Client: The target is allophanate hydrolase from Rhodobacterales, possibly just one domain of it, and the binder is a nanobody. Where do they meet?

Target sequence: MKRCGAQFGAIAQTDDSYRFHALVGMEPIRPGLIRGTPGSGAPISLELWEMTPAGLGQLLTMIDSPLGIGTLHLSDGRKVKGFICEAIAAQDGSEDITDLGDWRAYLAARTEAQTTLKKD

Starting nanobody: DVQLVESGGGLVQPGGSLRLSCVASGFNIIDYVMGWVRQAPGKGLEWVSEIILFDWSFYADSVKGRFAISRDNAKNTLYLQMNRLKPEDTAVYYCARGEPKSTEFDYAGQGTQVTVSS

Folding the sequences together gives this model.
């Protein structure tokens, strides 16, 4: 059975100018990137996905503040379209997870914390 | 043991609604692309919808605006809300799983029949 939505292409990293947040109030919880000056953040792991222009259009109907689509600067010098977020996300109680650098690491840590609390 | 079990099909009048469910076992749906495909009588398989990480979702033009895919990761369950159903939507609907890097789904359930008839 063939798929027609979006297709995973590659893993990449941002340059070191991004701070990485777990956004409050989103369902499901989603990550956001805020671009600062060089060196003010860390390289953040990204999944690059291929989609048609029609697919991108569908995606845009689901994007809401503080998320947006912008140009991400990759560690290898490439520029790609990707998710950014508005600066208000740094001030609205969203968790700064830049030190983790990877969304899947964040989800794994969150799941283990929940399991530990349940056992207590 | 990968398993996908669809339910929620049935007979409905044009303009009606149905909600399909798909309970997955043997894997966590959050790690995969999940989707719905359908097969109308005498026709080939048609891709209907899929949902990827962060619940970003995609639809065939024929169902866009009428169908909504969603999932509950805690229950390991995928859903398809079908509104304003038309006779053309009559088909067996299959829940499907695919690896993110694959151009194809690798597993599908047994299907659930949806019949839209006046």
């Amino acid at each position: 059975m063939k798929r027609c939505g979006a297709q995973f292409g590659a893993i990449a990293q941002t340059d070191d100018s991004y701070r990485f947040h777990a956004l409050v109030g989103m369902e499901p919880i989603r990550p956001g990137l805020i671009r600062g000056t060089p060196g003010s953040g860390a390289p953040i792991s990204l999944e690059l996905w291929e989609m048609t222009p029609a697919g991108l259009g569908q995606l845009l109907t689901m994007i809401d503040s503080p998320l947006g689509i912008g140009t991400l600067h990759l560690s290898d010098g490439r520029k790609v379209k990707g998710f950014i977020c508005e600066a208000i996300a740094a001030q609205d109680g969203s968790e700064d997870i830049t030190d983790l650098g990877d969304w899947r690491a964040y989800l794994a840590a969150r799941t283990e914390a929940q399991t530990t609390l349940k056992k207590d | 043991d990968v398993q996908l079990v669809e339910s929620g099909g049935g007979l409905v009048q044009p303009g009606g609604s149905l909600r399909l469910s798909c309970v997955a076992s043997g894997f966590n749906i959050i790690d995969y692309v999940m989707g719905w495909v359908r097969q109308a009588p005498g026709k080939g398989l048609e891709w209907v919808s899929e949902i990827i990480l962060f619940d970003w979702s995609f639809y065939a033009d024929s169902v866009k605006g009428r169908f909504a895919i969603s999932r509950d990761n805690a229950k390991n369950t995928l859903y398809l809300q079908m509104n304003r159903l038309k006779p053309e939507d009559t088909a067996v609907y299959y829940c499907a799983r695919g690896e993110p890097k694959s151009t194809e789904f690798d597993y599908a359930g047994q299907g659930t029949q949806v019949t839209v008839s006046s």

Consultant: The site takes in the target's N-terminal loop and strand, M1 to G9, the strand residue W49, and a helix bearing Q58, L59 and M62. Target R30 in a loop and W103 in another helix also belong to it. Numbering is sequential along each chain, with no antibody scheme. All structures and outcomes here are computed predictions, and real binding may differ.

Client: Each step mutates the parent, the best nanobody so far. What about F to I at position 105?

Consultant: Binder F105 rests against target M1 and R3, with a hydrogen bond between its backbone and that of M1. The variant is inferior by the score. It has no reliable pose, so I can only infer that a short, branched side chain replaces the flat ring poorly.

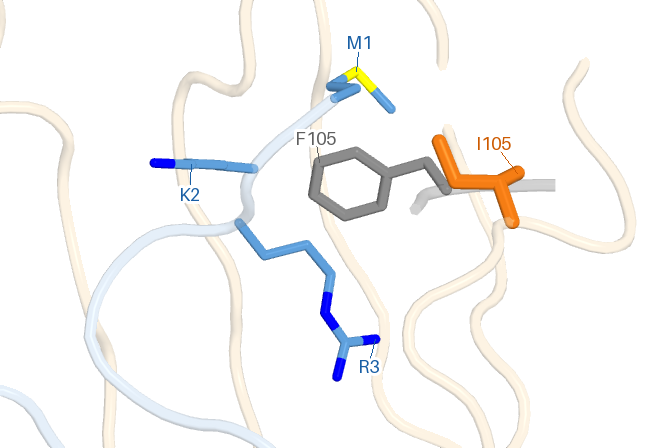
F to I at position 105 near target M1, K2 and R3, with the old side chain gray, the new one orange and target residues blue. Throughout, dashed lines are the polar contacts of just the one model drawn; a bond that most other predictions lack is treated as absent in the text.

Client: And F to R at position 105?

Consultant: This replaces the same ring against target M1 and R3, and is predicted to diminish binding. The arginine cannot be placed with confidence, but its positive charge would plausibly be unwelcome beside R3.

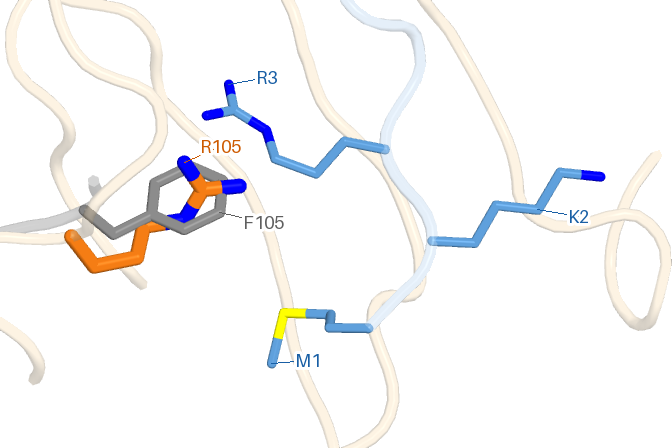
F to R at position 105, with target M1, K2 and R3.

Client: What does S to D at position 57 do?

Consultant: The serine only grazes target Q58 and M62. The modelled interface deteriorates, leaving no dependable geometry. Perhaps a carboxylate is costly beside the nonpolar M62, where it would shed water with little compensation.

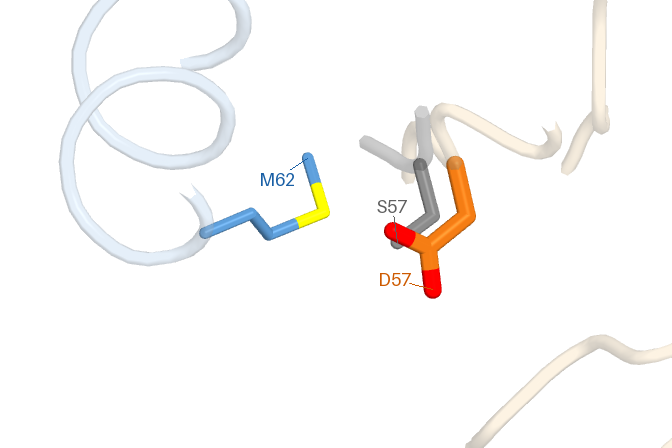
S to D at position 57, beside target M62.

Client: How about I to W at position 52?

Consultant: The isoleucine lies against target W49. This mutation is computed to be unfavorable. The new contacts are uncertain, though the much larger indole may simply lack room in a space that isoleucine fits.

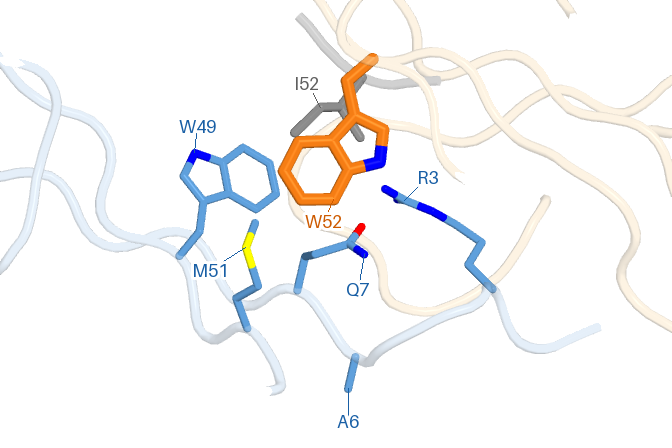
I to W at position 52, among target R3, A6, Q7, W49 and M51.

Client: What happens with F to Y at position 58?

Consultant: The phenylalanine nestles among target G5, A6, M51 and G55. The variant is less likely to bind, by the model, and its placement is unresolved. Glycine and alanine let a ring approach the backbone closely, which may leave no space for tyrosine's hydroxyl.

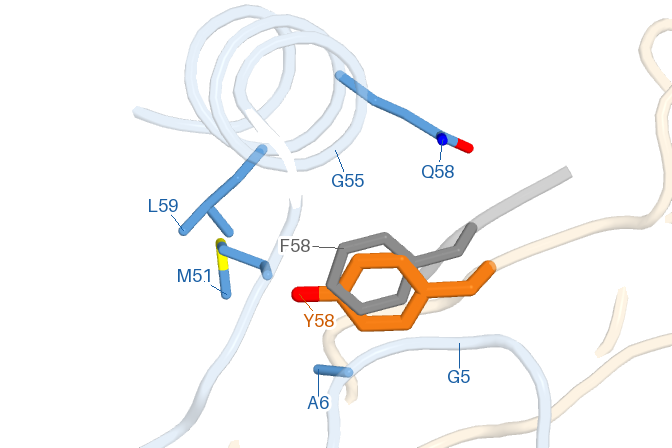
F to Y at position 58, with target G5, A6, M51 and G55.

Client: And W to K at position 56?

Consultant: The tryptophan spans target R30, L59, M62, I63, L67 and F83, a mostly hydrophobic patch. Lysine is inferior by the score, with no trustworthy pose. A thin, charged chain probably cannot cover that surface, and R30 may repel it.

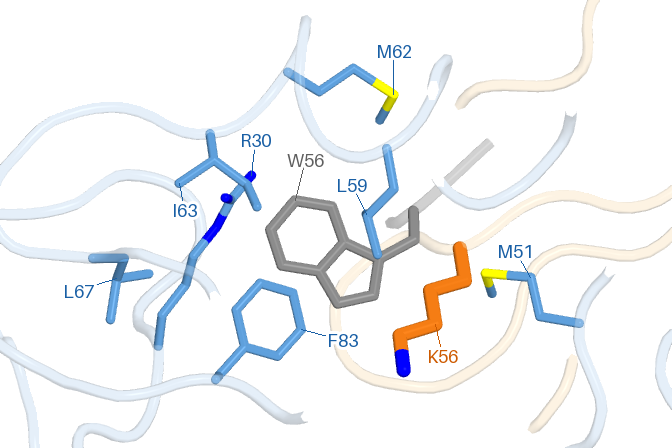
W to K at position 56, with target R30, L59, M62, I63, L67 and F83.

Client: What about Y to V at position 59 together with E to D at position 104?

Consultant: Binder Y59 hydrogen-bonds to target Q58 through its backbone, while binder E104 leans on target M1 and K2. The pair is about level by the score, so the starting design remains the parent. Valine keeps the backbone bond, and the shorter aspartate reaches only M1. Binder F58 loses target M51, and binder K64 loses target Q58, suggesting that these particular contacts carry little weight.

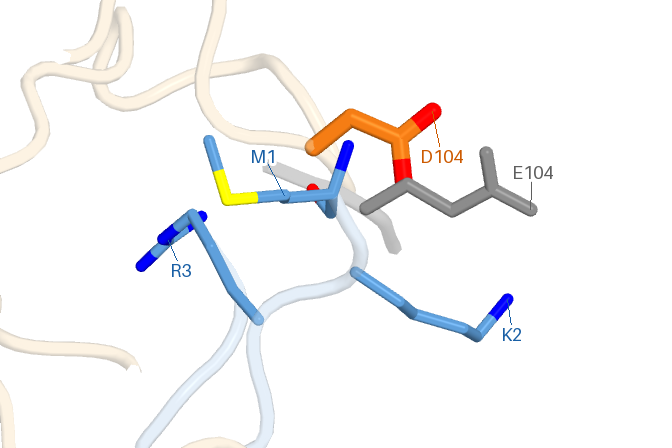
E to D at position 104, with target M1, K2 and R3.

Client: Suppose E to D at position 50 accompanies E to D at position 104.

Consultant: Binder E50 sits against target R3 and G5, forms a salt bridge with R3, and hydrogen-bonds to the target backbone at G5 and A6. Binder E104 touches target M1 and K2. The pair is predicted to diminish binding, and no clear pose emerges. Since the mutation at 104 is tolerated in the previous step, suspicion falls on position 50, though it is not isolated. Aspartate, a carbon shorter, may fail to reach all those partners.

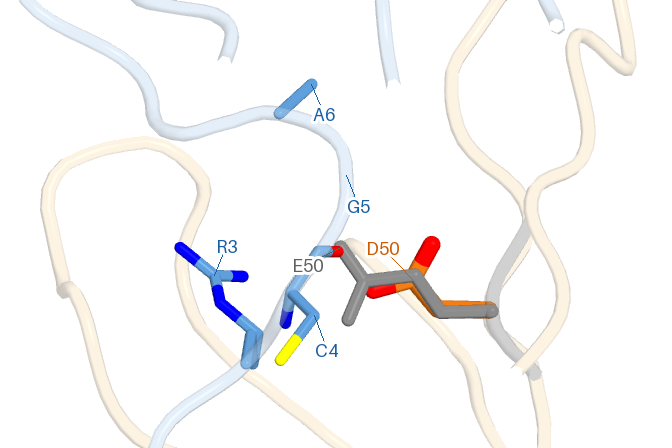
E to D at position 50, with target R3, C4, G5 and A6.

Client: How does S to H at position 102 fare?

Consultant: The serine's backbone hydrogen-bonds to target R3. Predicted binding is essentially unchanged, and the parent stays. Histidine's backbone bonds to both R3 and target Q7, so an added hydrogen bond need not bring a net gain.

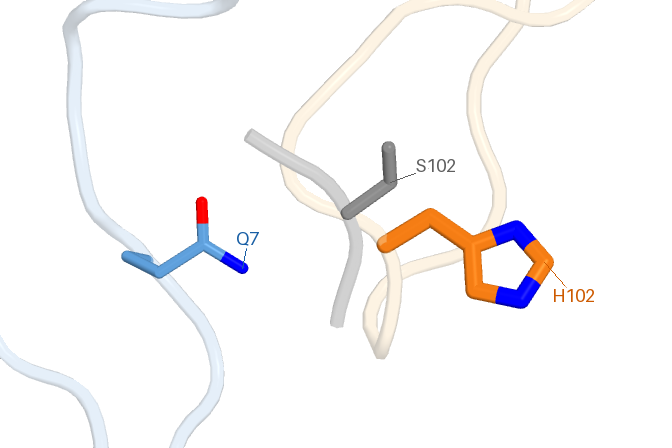
S to H at position 102, beside target Q7.

Client: And K to M at position 101?

Consultant: The lysine lies along target F8. The mutation is computed to be neutral and is not kept. Methionine touches F8 too, suggesting that the contact relies on lysine's hydrocarbon stretch more than its charge.

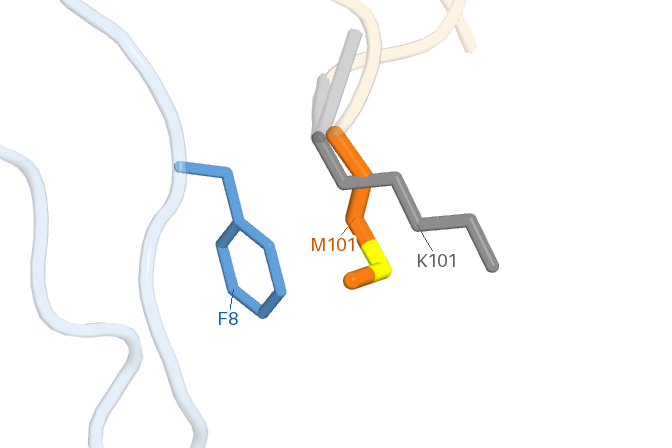
K to M at position 101, beside target F8.

Client: What of L to F at position 53 with E to Q at position 99?

Consultant: Binder L53 contacts target W49, and binder E99 just brushes target R3. The modelled interface is about as good as before, and neither mutation carries forward. Both new residues keep those contacts, while binder W47 loses target G5. The larger ring seems to add little, and the charge at 99 looks dispensable, although opposing effects could cancel.

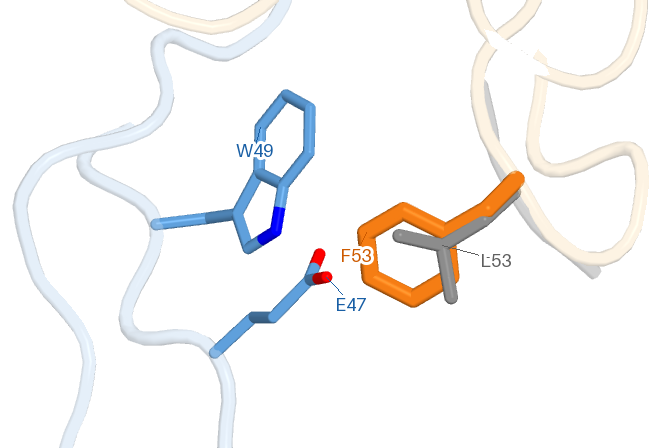
L to F at position 53, with target E47 and W49.

Client: What does T to I at position 103 change?

Consultant: The threonine pairs with target R3 through a hydrogen bond between their backbones. The variant roughly ties by the score, so the parent stands. Isoleucine preserves the bond and adds contact with target Q7. The main chain probably does most of the work here.

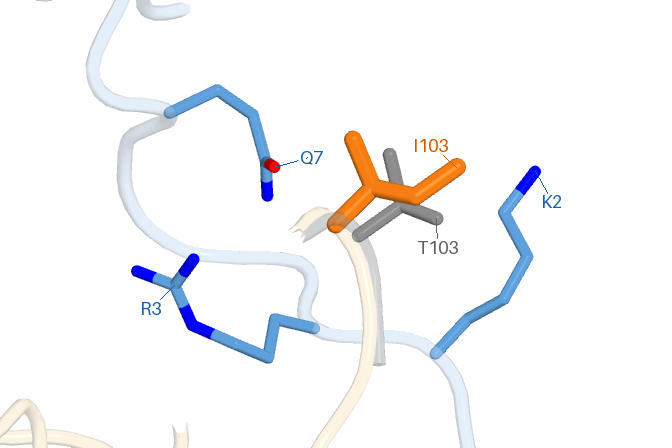
T to I at position 103, with target K2, R3 and Q7.

Client: And Y to W at position 59?

Consultant: The tyrosine engages target Q58 by its backbone hydrogen bond. The mutation is predicted to boost binding, and this variant becomes the parent. Tryptophan keeps the bond and also lies against Q58, plausibly thanks to its broader ring. Elsewhere, binder F54 trades packing against target R30 and P31 for R104 and L107, and binder W47 loses target G5. Part of the benefit may therefore be indirect.

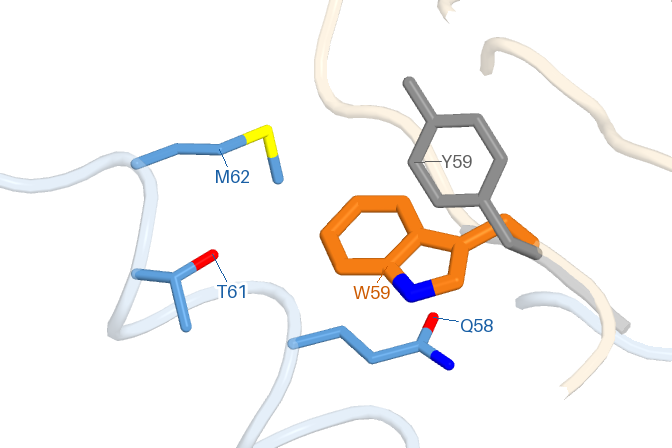
Y to W at position 59, with target Q58, T61 and M62.

Client: On that parent, what about S to M at position 102?

Consultant: The serine still bonds to target R3 through its backbone. The variant is about equally likely to bind, by the model, and is not adopted. That bond survives, though packing is lost between binder E50 and target R3, and between binder A108 and target M1. As with histidine, the side chain seems to matter little.

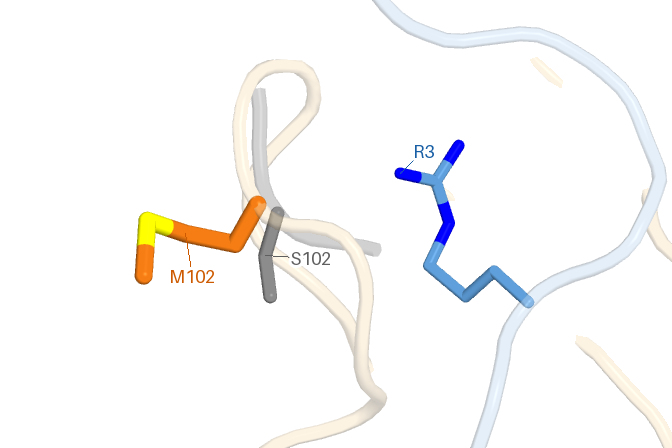
S to M at position 102, beside target R3.

Client: How about W to Q at position 56?

Consultant: This tryptophan covers the target patch around L59, M62, I63 and F83. The modelled interface deteriorates sharply, with no credible pose. Neutral glutamine falls short, as lysine does, which points to the loss of a large hydrophobic ring as the shared problem.

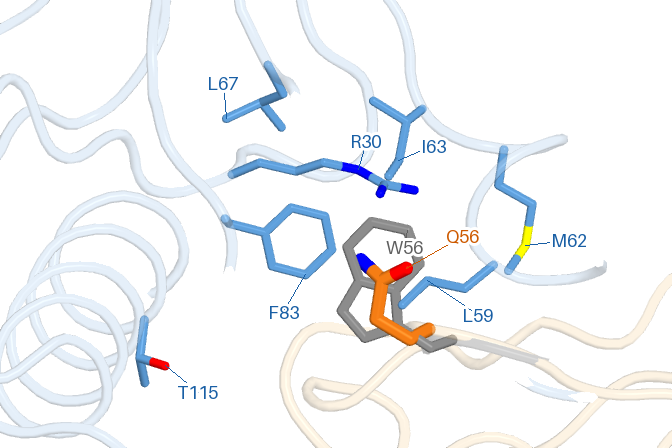
W to Q at position 56, with target R30, L59, M62, I63, L67 and F83.

Client: What follows from W to T at position 59 plus F to E at position 105?

Consultant: Binder W59 touches and hydrogen-bonds to target Q58, and binder F105 holds target M1 and R3. The variant is far inferior by the score. Neither new residue keeps a stable contact, and the nanobody shifts. Binder V33 leaves target R3 and W49 for A6, binder W47 takes over target M1 from binder L45, and binder D31 forms a salt bridge with target R104. Losing both rings probably removes anchors, but the blame cannot be divided.

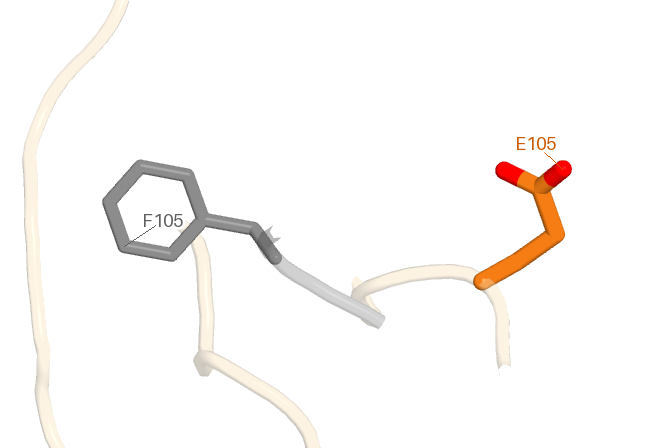
F to E at position 105, with the old binder overlaid on the new pose and no target residue near enough to draw.

Client: And W to L at position 59?

Consultant: The tryptophan again offers both packing and a backbone bond to target Q58. Leucine is computed to be unfavorable, so tryptophan stays. Only the bond remains. Binder F54 returns from target R104 and L107 to R30 and P31, and binder W47 regains target G5. This mirrors the tyrosine arrangement, suggesting that the indole's size and shape matter more than hydrophobicity alone.

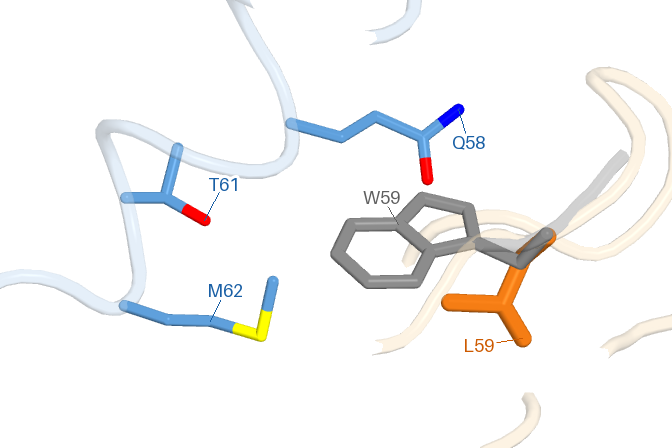
W to L at position 59, with target Q58, T61 and M62.

Client: What about D to S at position 55 with S to M at position 57?

Consultant: In this parent, binder D55 makes only glancing contact with target P28 and R30, as binder S57 does with target M62. The modelled interface improves, and both mutations enter the parent. Serine at 55 stays peripheral, while the methionine settles against M62, and binder W56 loses target L67. Nonpolar contact at 57 is a plausible cause and fits aspartate's poor showing there, but removing the charge at 55 may also contribute.

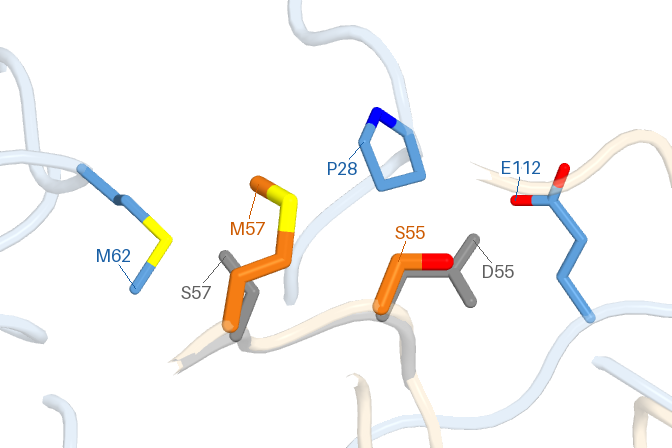
D to S at position 55 and S to M at position 57, with target P28, M62 and E112.

Client: And L to P at position 53?

Consultant: The leucine rests on target W49. The variant is superior by the score and becomes the parent. Proline still touches W49, and binder F54 loses contact with target E47, so the contacts do not explain the gain. Proline restricts the backbone and might hold this loop in a suitable shape, which neither leucine nor phenylalanine would enforce.

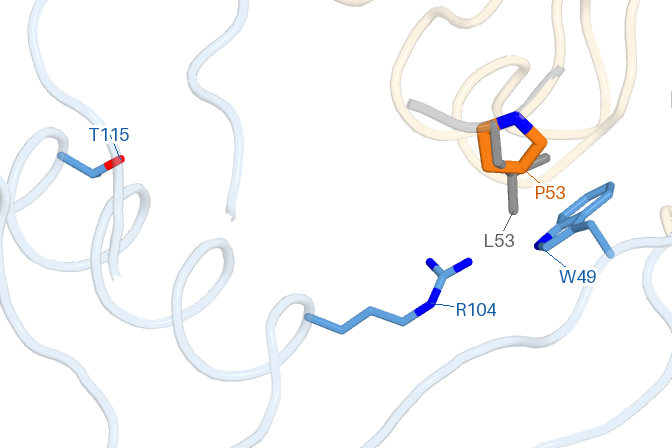
L to P at position 53, with target W49, R104 and T115.

Client: Which design is best overall?

Consultant: The one combining L to P at position 53, D to S at position 55, S to M at position 57 and Y to W at position 59. It is far superior to the start by the score, although confidence in its predicted interface is only moderate.

Its sequence: DVQLVESGGGLVQPGGSLRLSCVASGFNIIDYVMGWVRQAPGKGLEWVSEIIPFSWMFWADSVKGRFAISRDNAKNTLYLQMNRLKPEDTAVYYCARGEPKSTEFDYAGQGTQVTVSS

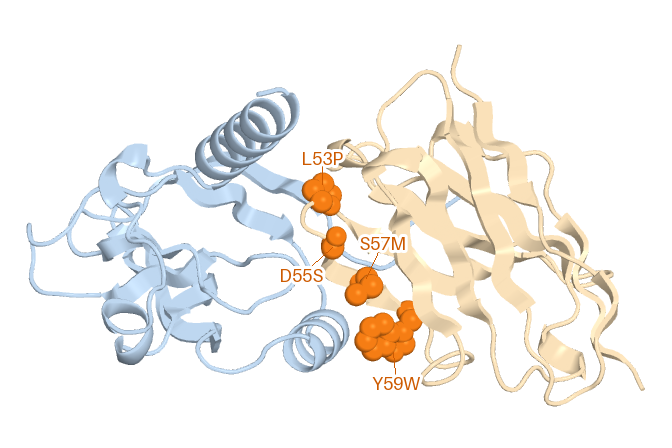
The whole final complex, with the target pale blue, the binder pale orange and side chains that differ from the start as orange spheres.

Client: So what does this target want from a binder?

Consultant: The predictions favor well-fitted aromatic side chains: binder W56 on the hydrophobic patch around target L59, M62 and F83, binder F105 against target M1 and R3, binder F58 over target G5 and A6, and binder W59 on target Q58. They also appear to favor glutamate at 50, long enough to link target R3 with the nearby backbone. Against target W49 they prefer isoleucine at 52 and proline at 53, and beside target M62 they prefer methionine at 57, at least when paired with serine at 55.

Binder positions 101 to 104 tolerate the substitutions tried, probably in part because 102 and 103 bond through their backbones. The predictions argue against polar or charged replacements at 56, giving up the ring at 105, a negative charge at 57, and extra bulk at 52 or 58, where the fit already seems snug.